# Editing a nanobody against RidA

The nanobody covers a surface of two helices and their adjoining loops on the enamine deaminase RidA from an unclassified Syntrophus. Lysines and acidic residues mingle here with a few hydrophobic side chains.

Target sequence: METIRIRPKHFPVPVAPFSYAIKVIGGSFMFIPNQIPVDSRGQIVGKGDILSQATQVYENLKAILSERNVTFENIVKLTWYLTTRENWKPVVEVRNKYFKDKWPAATFVLLDRLSREDVLIELNAIAIIE

Starting nanobody: EVQLVESGGGLVQAGGSLRLSCAASGFTLDDLIAYWYRQAPGKEREWVAAILSSGITSYADSVKGRFTISRDNSKNTVYLQMNSLKPEDTAVYYCNVLEISRKTPAKHYWGQGTQVTVSS

This is the structural model for those sequences.
Amino acid sequence: METIRIRPKHFPVPVAPFSYAIKVIGGSFMFIPNQIPVDSRGQIVGKGDILSQATQVYENLKAILSERNVTFENIVKLTWYLTTRENWKPVVEVRNKYFKDKWPAATFVLLDRLSREDVLIELNAIAIIE
Amino acid sequence: EVQLVESGGGLVQAGGSLRLSCAASGFTLDDLIAYWYRQAPGKEREWVAAILSSGITSYADSVKGRFTISRDNSKNTVYLQMNSLKPEDTAVYYCNVLEISRKTPAKHYWGQGTQVTVSS
């Protein structure tokens, strides 16, 4: 299983941690639905607190990846949703604690409301596994 | 022997100011996220403010414009400057730091709290 990160020659170095394109050769896909900032009891963590909510959604994603003994480096696509632009930068700073230098292809979506009251962030991913 | 110790609480008149401090020992704040929370009698603990190691800050709507979180990594200390205090700001204020690890669950460390009382 192999991943190749592609940056077209005339494209700038990204201002945020993402890859322009990723070619995958071999392996299997793991499709991960939207993670919301809930703990194991289904309770929303960090009401009004974007940093706690971002941490919780990434911790939920980490737990799913661990079921197949894979890490954030195996994520090839990340889609993330916020309710306000002001939260973009703090969420990217949280993301940088989980990804090191193998950035996924990333899609950001700004929405008026998410799945539940008080949810400020959701994210989903596609990972590759052997 | 990880410890967070809050100080600077007290009694203050409405409209007044206080500065809270949170000194860390047994670890460094350098890459950790720091928070202030508060808990009023009979209420759940609520988030007040956060500061990233980069200096990016975030605030609860109820304190925005009145409270300022800051950090001094050379003193291993987090601060909360509270201005224009209101009686509804009366609470025990807690310092918290969040450690994120790629291999283990993220972990919160809590201080013991400092009382802030705002009289009308």

All structures and binding effects described here are computed, and none has been measured. Numbering is sequential along each chain. Each design makes one edit to the incumbent, the best design so far.

## Isoleucine 100 to valine

What if this CDR3 side chain loses one carbon?

Prediction: The design is far less likely to bind, by the model, and is dropped. Ile100 rests against the target's Thr55, Lys97 and Tyr98, spanning both helices. Valine may be too short to fill that space, but it yields no reliable structure to check.

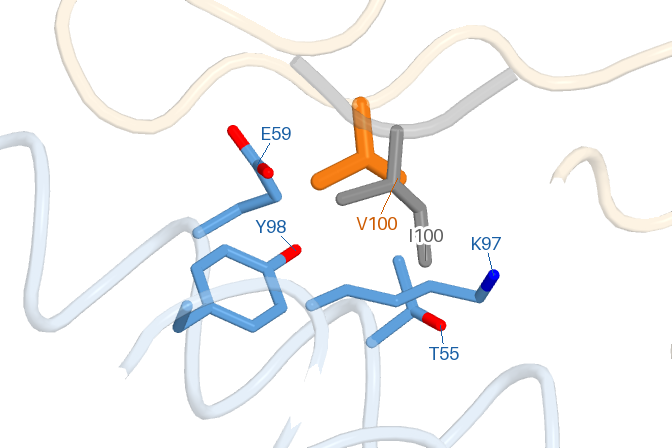
Isoleucine 100 (gray) to valine (orange), with target Thr55, Glu59, Lys97 and Tyr98 (blue). Dashes in these pictures mark polar contacts in a single prediction; the description keeps to bonds found in a majority of the models.

## Histidine 108 to arginine

How does a longer, positive residue fare late in CDR3?

Prediction: The modelled interaction gets stronger, and this design becomes the incumbent. His108 has no steady target contact, whereas Arg108 hydrogen-bonds to target Ser52, probably thanks to its reach. The binder's Arg102 also gains a hydrogen bond to the backbone of target Tyr98.

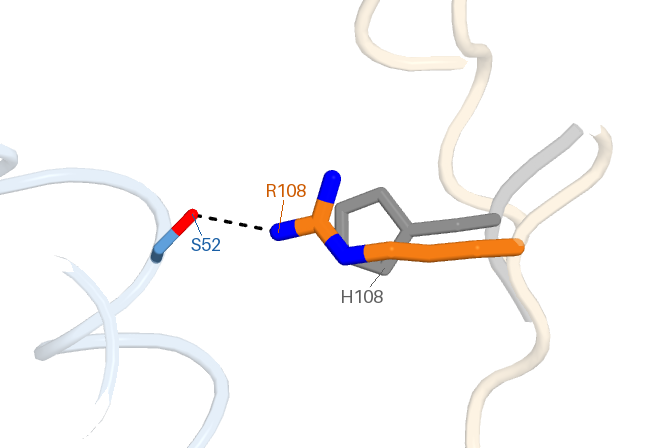
Histidine 108 to arginine, with target Ser52.

## Arginine 102 to aspartate

What does reversing this CDR3 charge do?

Prediction: The edit is predicted to be harmless but no help, so arginine stays. Aspartate touches target Tyr98, giving up the bond to its backbone and the contact with target Lys100. Elsewhere, binder Tyr35 gains a hydrogen bond to target Asp49. Positive charge at 102 appears dispensable.

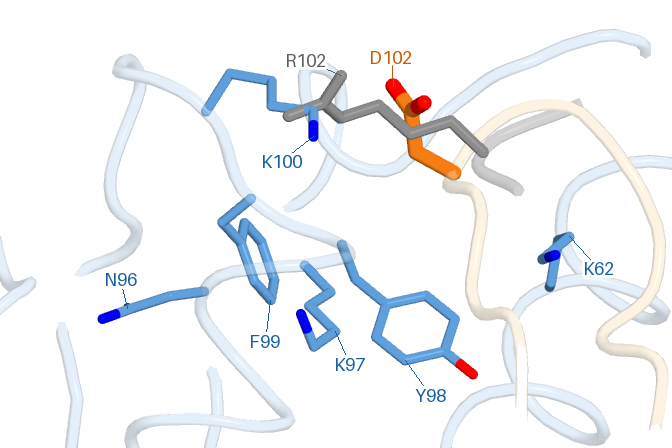
Arginine 102 to aspartate, with target Lys62, Tyr98 and Lys100.

## Isoleucine 100 to glutamate

What happens with an acid here, near target Lys97?

Prediction: The modelled interface deteriorates sharply, and the incumbent stands. Isoleucine's contacts with target Thr55, Lys97 and Tyr98 give way to an uncertain placement of the nanobody. Burying a charge there probably costs more than the nearby lysine can repay.

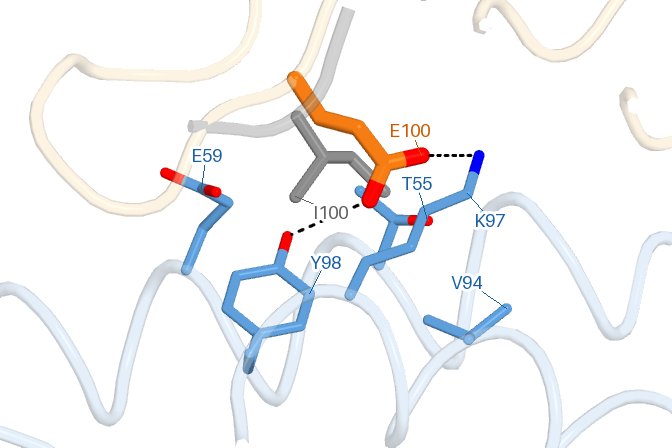
Isoleucine 100 to glutamate, with target Thr55, Val94, Lys97 and Tyr98.

## Leucine 52 to lysine

How does CDR2 respond to a positive charge near target Glu93?

Prediction: This is predicted to impair binding severely, so leucine remains. Leu52 lies against target Leu51, Pro90 and Glu93, while lysine gives no dependable complex. The patch seems to favor nonpolar contact over a possible salt bridge.

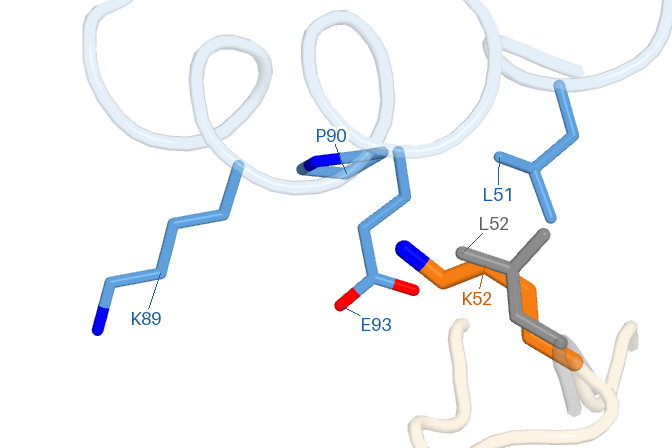
Leucine 52 to lysine, with target Leu51, Pro90 and Glu93.

## Leucine 52 to isoleucine

What if the same side chain branches closer to the backbone?

Prediction: Modelled binding is about unchanged, and the edit is not kept. Isoleucine retains target Leu51 and Glu93, trading Pro90 for Val94 and Lys97. Binder Ile33 shifts from target Lys97 to Leu51, while binder Ser53 hydrogen-bonds to that lysine. The patch apparently accommodates either isomer.

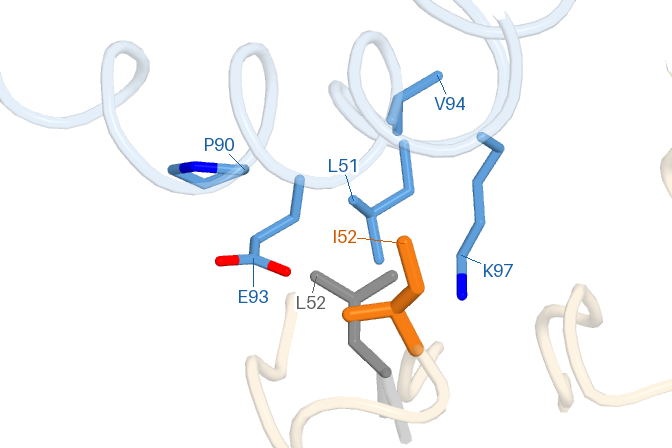
Leucine 52 to isoleucine, with target Leu51, Glu93, Val94 and Lys97.

## Leucine 52 to phenylalanine

What does an aromatic ring do at this position?

Prediction: The modelled interaction gets weaker, and the incumbent holds. Phenylalanine keeps target Glu93 but loses Leu51 and Pro90, suggesting that a flat ring fits poorly. New contacts from binder Tyr35 and Tyr37 do not make up the difference.

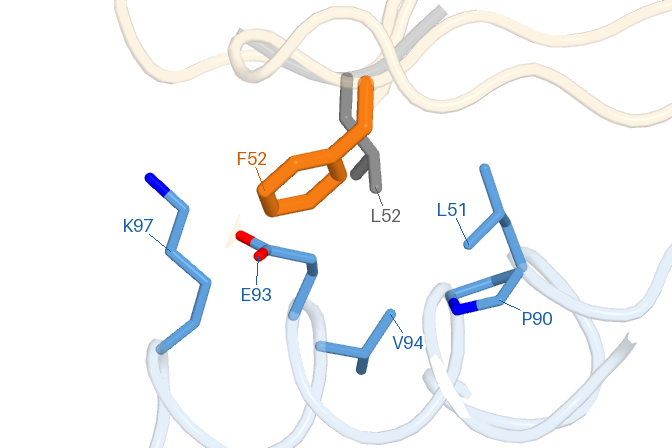
Leucine 52 to phenylalanine, with target Leu51, Pro90 and Glu93.

## Arginine 102 to tryptophan

How does a large aromatic residue fare in this part of CDR3?

Prediction: The edit is predicted to be very harmful and is discarded. Like arginine, tryptophan bonds to the backbone of target Tyr98 and touches Lys100, and it adds packing against Glu73 and Tyr98. These contacts do not explain the decline.

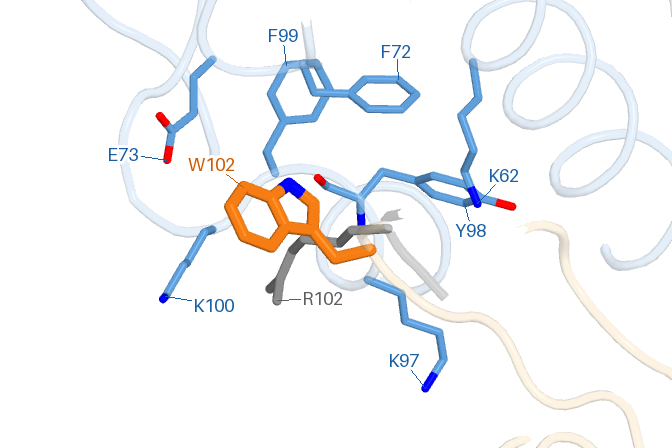
Arginine 102 to tryptophan, with target Glu73, Tyr98 and Lys100.

## Tyrosine 35 to arginine

What if CDR1 presents a positive charge to target Asp49?

Prediction: The design is about as likely to bind, by the model, so tyrosine stays. Tyr35 touches target Asp49 and bonds to the side chain and backbone of Ser52. Arginine forms a salt bridge with Asp49 and keeps the side-chain bond. Binder Tyr37 gains bonds to both residues, but binder Arg108 loses its own to Ser52, so gains and losses may cancel.

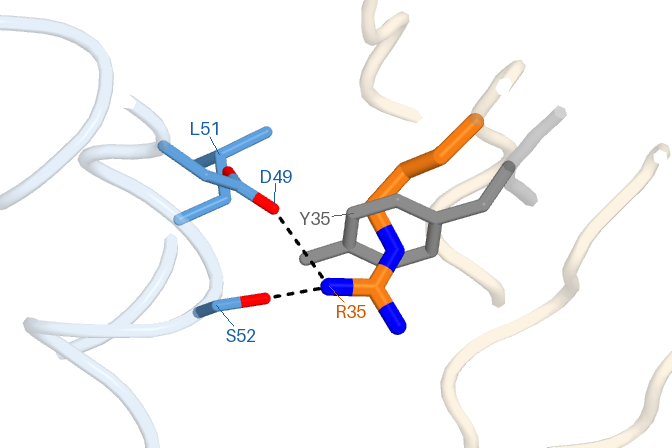
Tyrosine 35 to arginine, with target Asp49, Leu51 and Ser52.

## Leucine 98 to phenylalanine

What comes of extra bulk at the base of CDR3?

Prediction: The modelled interaction becomes much weaker, and leucine is retained. Both residues touch target Thr55, so the contacts offer no explanation, although the rigid ring might crowd its neighbors.

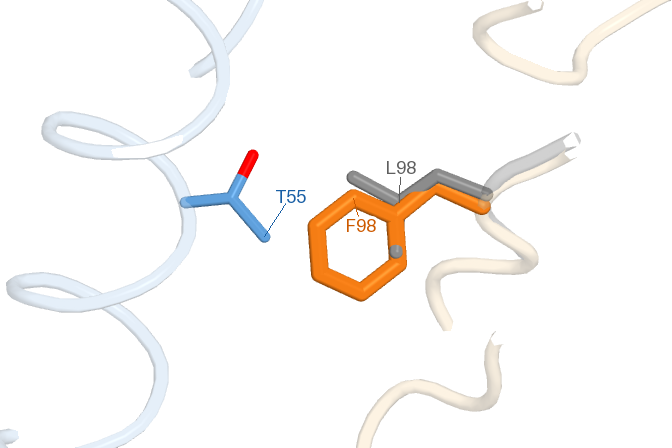
Leucine 98 to phenylalanine, with target Thr55.

## Leucine 32 to lysine

What if this hydrophobic CDR1 residue becomes charged?

Prediction: The edit is predicted to improve binding greatly, and it joins Arg108 in the incumbent. Neither residue steadily touches the target. Binder Tyr35 gains a hydrogen bond to target Asp49 and binder Arg102 settles against target Tyr98, while binder Ile56 leaves target Pro90. The benefit seems indirect, perhaps acting through loop shape.

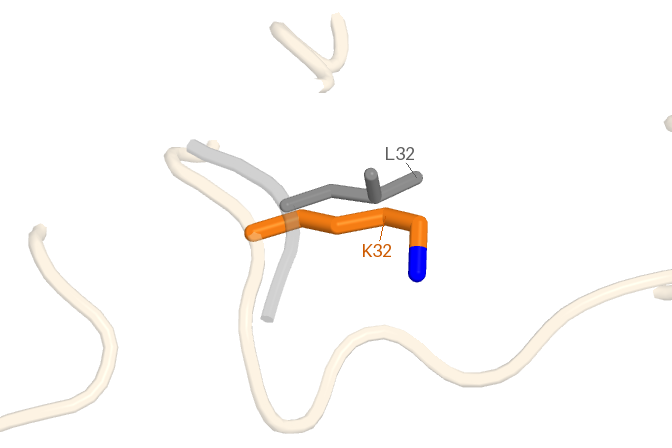
Leucine 32 to lysine, with no target residue close enough to draw.

## Alanine 34 to proline

What follows from restricting the CDR1 backbone?

Prediction: The modelled interface improves, and Pro34 is carried forward. Like alanine, it has no steady target contact, but the backbones of binder Ser53 and Ser54 gain hydrogen bonds to target Glu93. Proline may help position the neighboring CDR2.

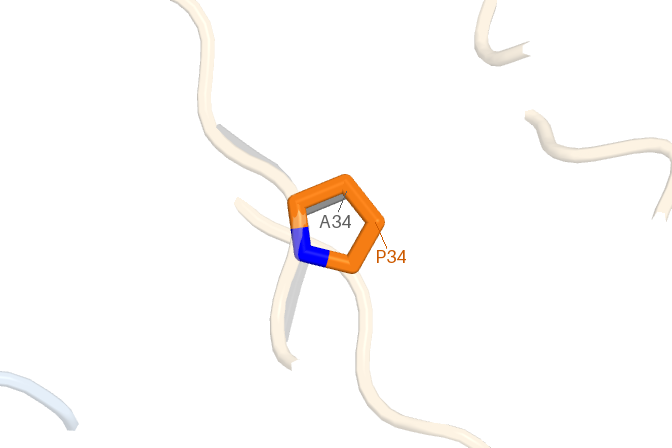
Alanine 34 to proline, with no target residue close enough to draw.

## Alanine 106 to threonine

How does a branched, polar side chain fare here in CDR3?

Prediction: By the model, binding becomes far less likely, so alanine stays. Ala106 sits against target Glu59 and bonds to it through its backbone. Threonine makes side-chain bonds to target Glu59 and Lys62 but loses the backbone bond, which may require a small residue's close approach.

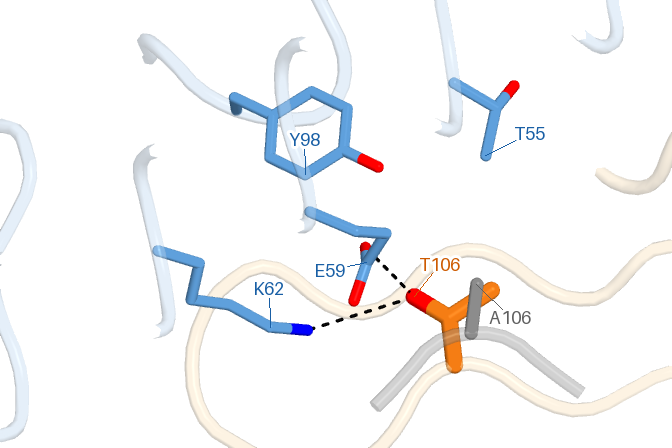
Alanine 106 to threonine, with target Glu59 and Lys62.

## Isoleucine 33 to leucine

What does exchanging isomers do in CDR1?

Prediction: The edit is predicted to be harmful and is left out. Ile33 leans on target Lys97, whereas leucine meets target Leu51 instead. Isoleucine's shape may better suit the nonpolar stem of that lysine.

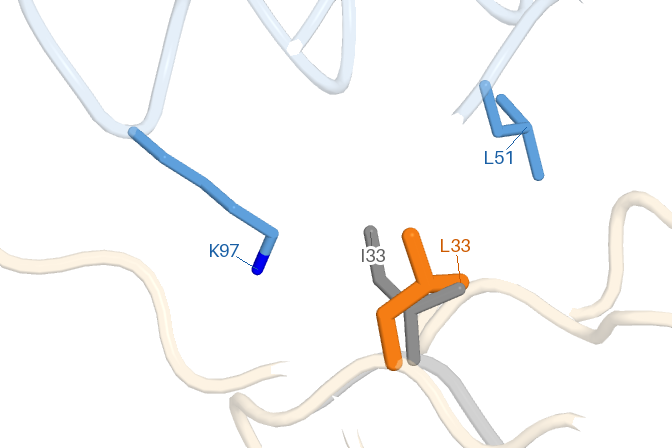
Isoleucine 33 to leucine, with target Leu51 and Lys97.

## Arginine 108 to histidine

What if histidine returns, now that CDR1 has changed?

Prediction: The modelled interface deteriorates greatly, and the incumbent keeps arginine. Histidine loses the hydrogen bond to target Ser52, and binder Tyr35 loses its hold on target Asp49. Arg108 therefore seems to support nearby contacts as well as its own.

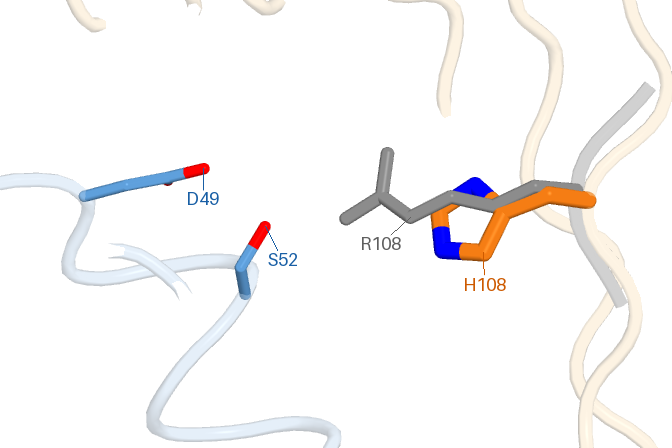
Arginine 108 to histidine, with target Asp49 and Ser52.

## What does this target want from a binder?

The best design combines leucine 32 to lysine, alanine 34 to proline and histidine 108 to arginine. By the model, it is far more likely to bind than the start, and its interface is predicted with confidence.

Final nanobody: EVQLVESGGGLVQAGGSLRLSCAASGFTLDDKIPYWYRQAPGKEREWVAAILSSGITSYADSVKGRFTISRDNSKNTVYLQMNSLKPEDTAVYYCNVLEISRKTPAKRYWGQGTQVTVSS

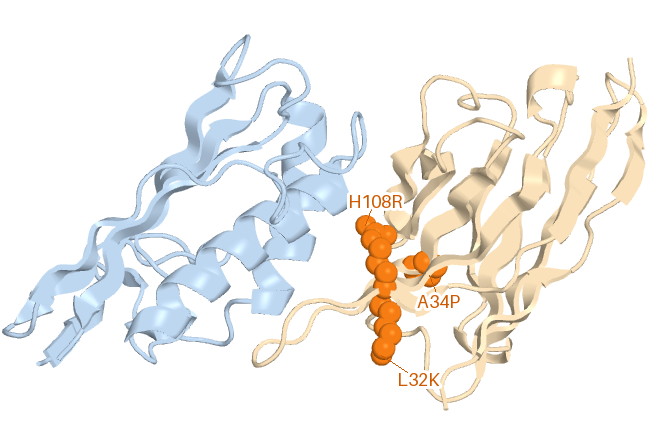
The final complex, with the target pale blue, the binder pale orange and the edited side chains as orange spheres.

The predictions favor a closely fitted aliphatic center: Ile100 against target Thr55, Lys97 and Tyr98, Leu98 on target Thr55, Ile33 on target Lys97, and leucine or isoleucine at 52 beside target Leu51 and Glu93.

Around it they favor hydrogen bonds, with Arg108 reaching target Ser52, tyrosine or arginine at 35 engaging target Asp49 and Ser52, and a small Ala106 offering its backbone to target Glu59. The binder's Lys32 and Pro34 appear to help indirectly.

They disfavor charge at binder positions 52 and 100, shortening at 100, aromatic bulk at 52, 98 and 102, leucine at 33 and threonine at 106. Added contacts alone are a poor guide to predicted binding on this surface.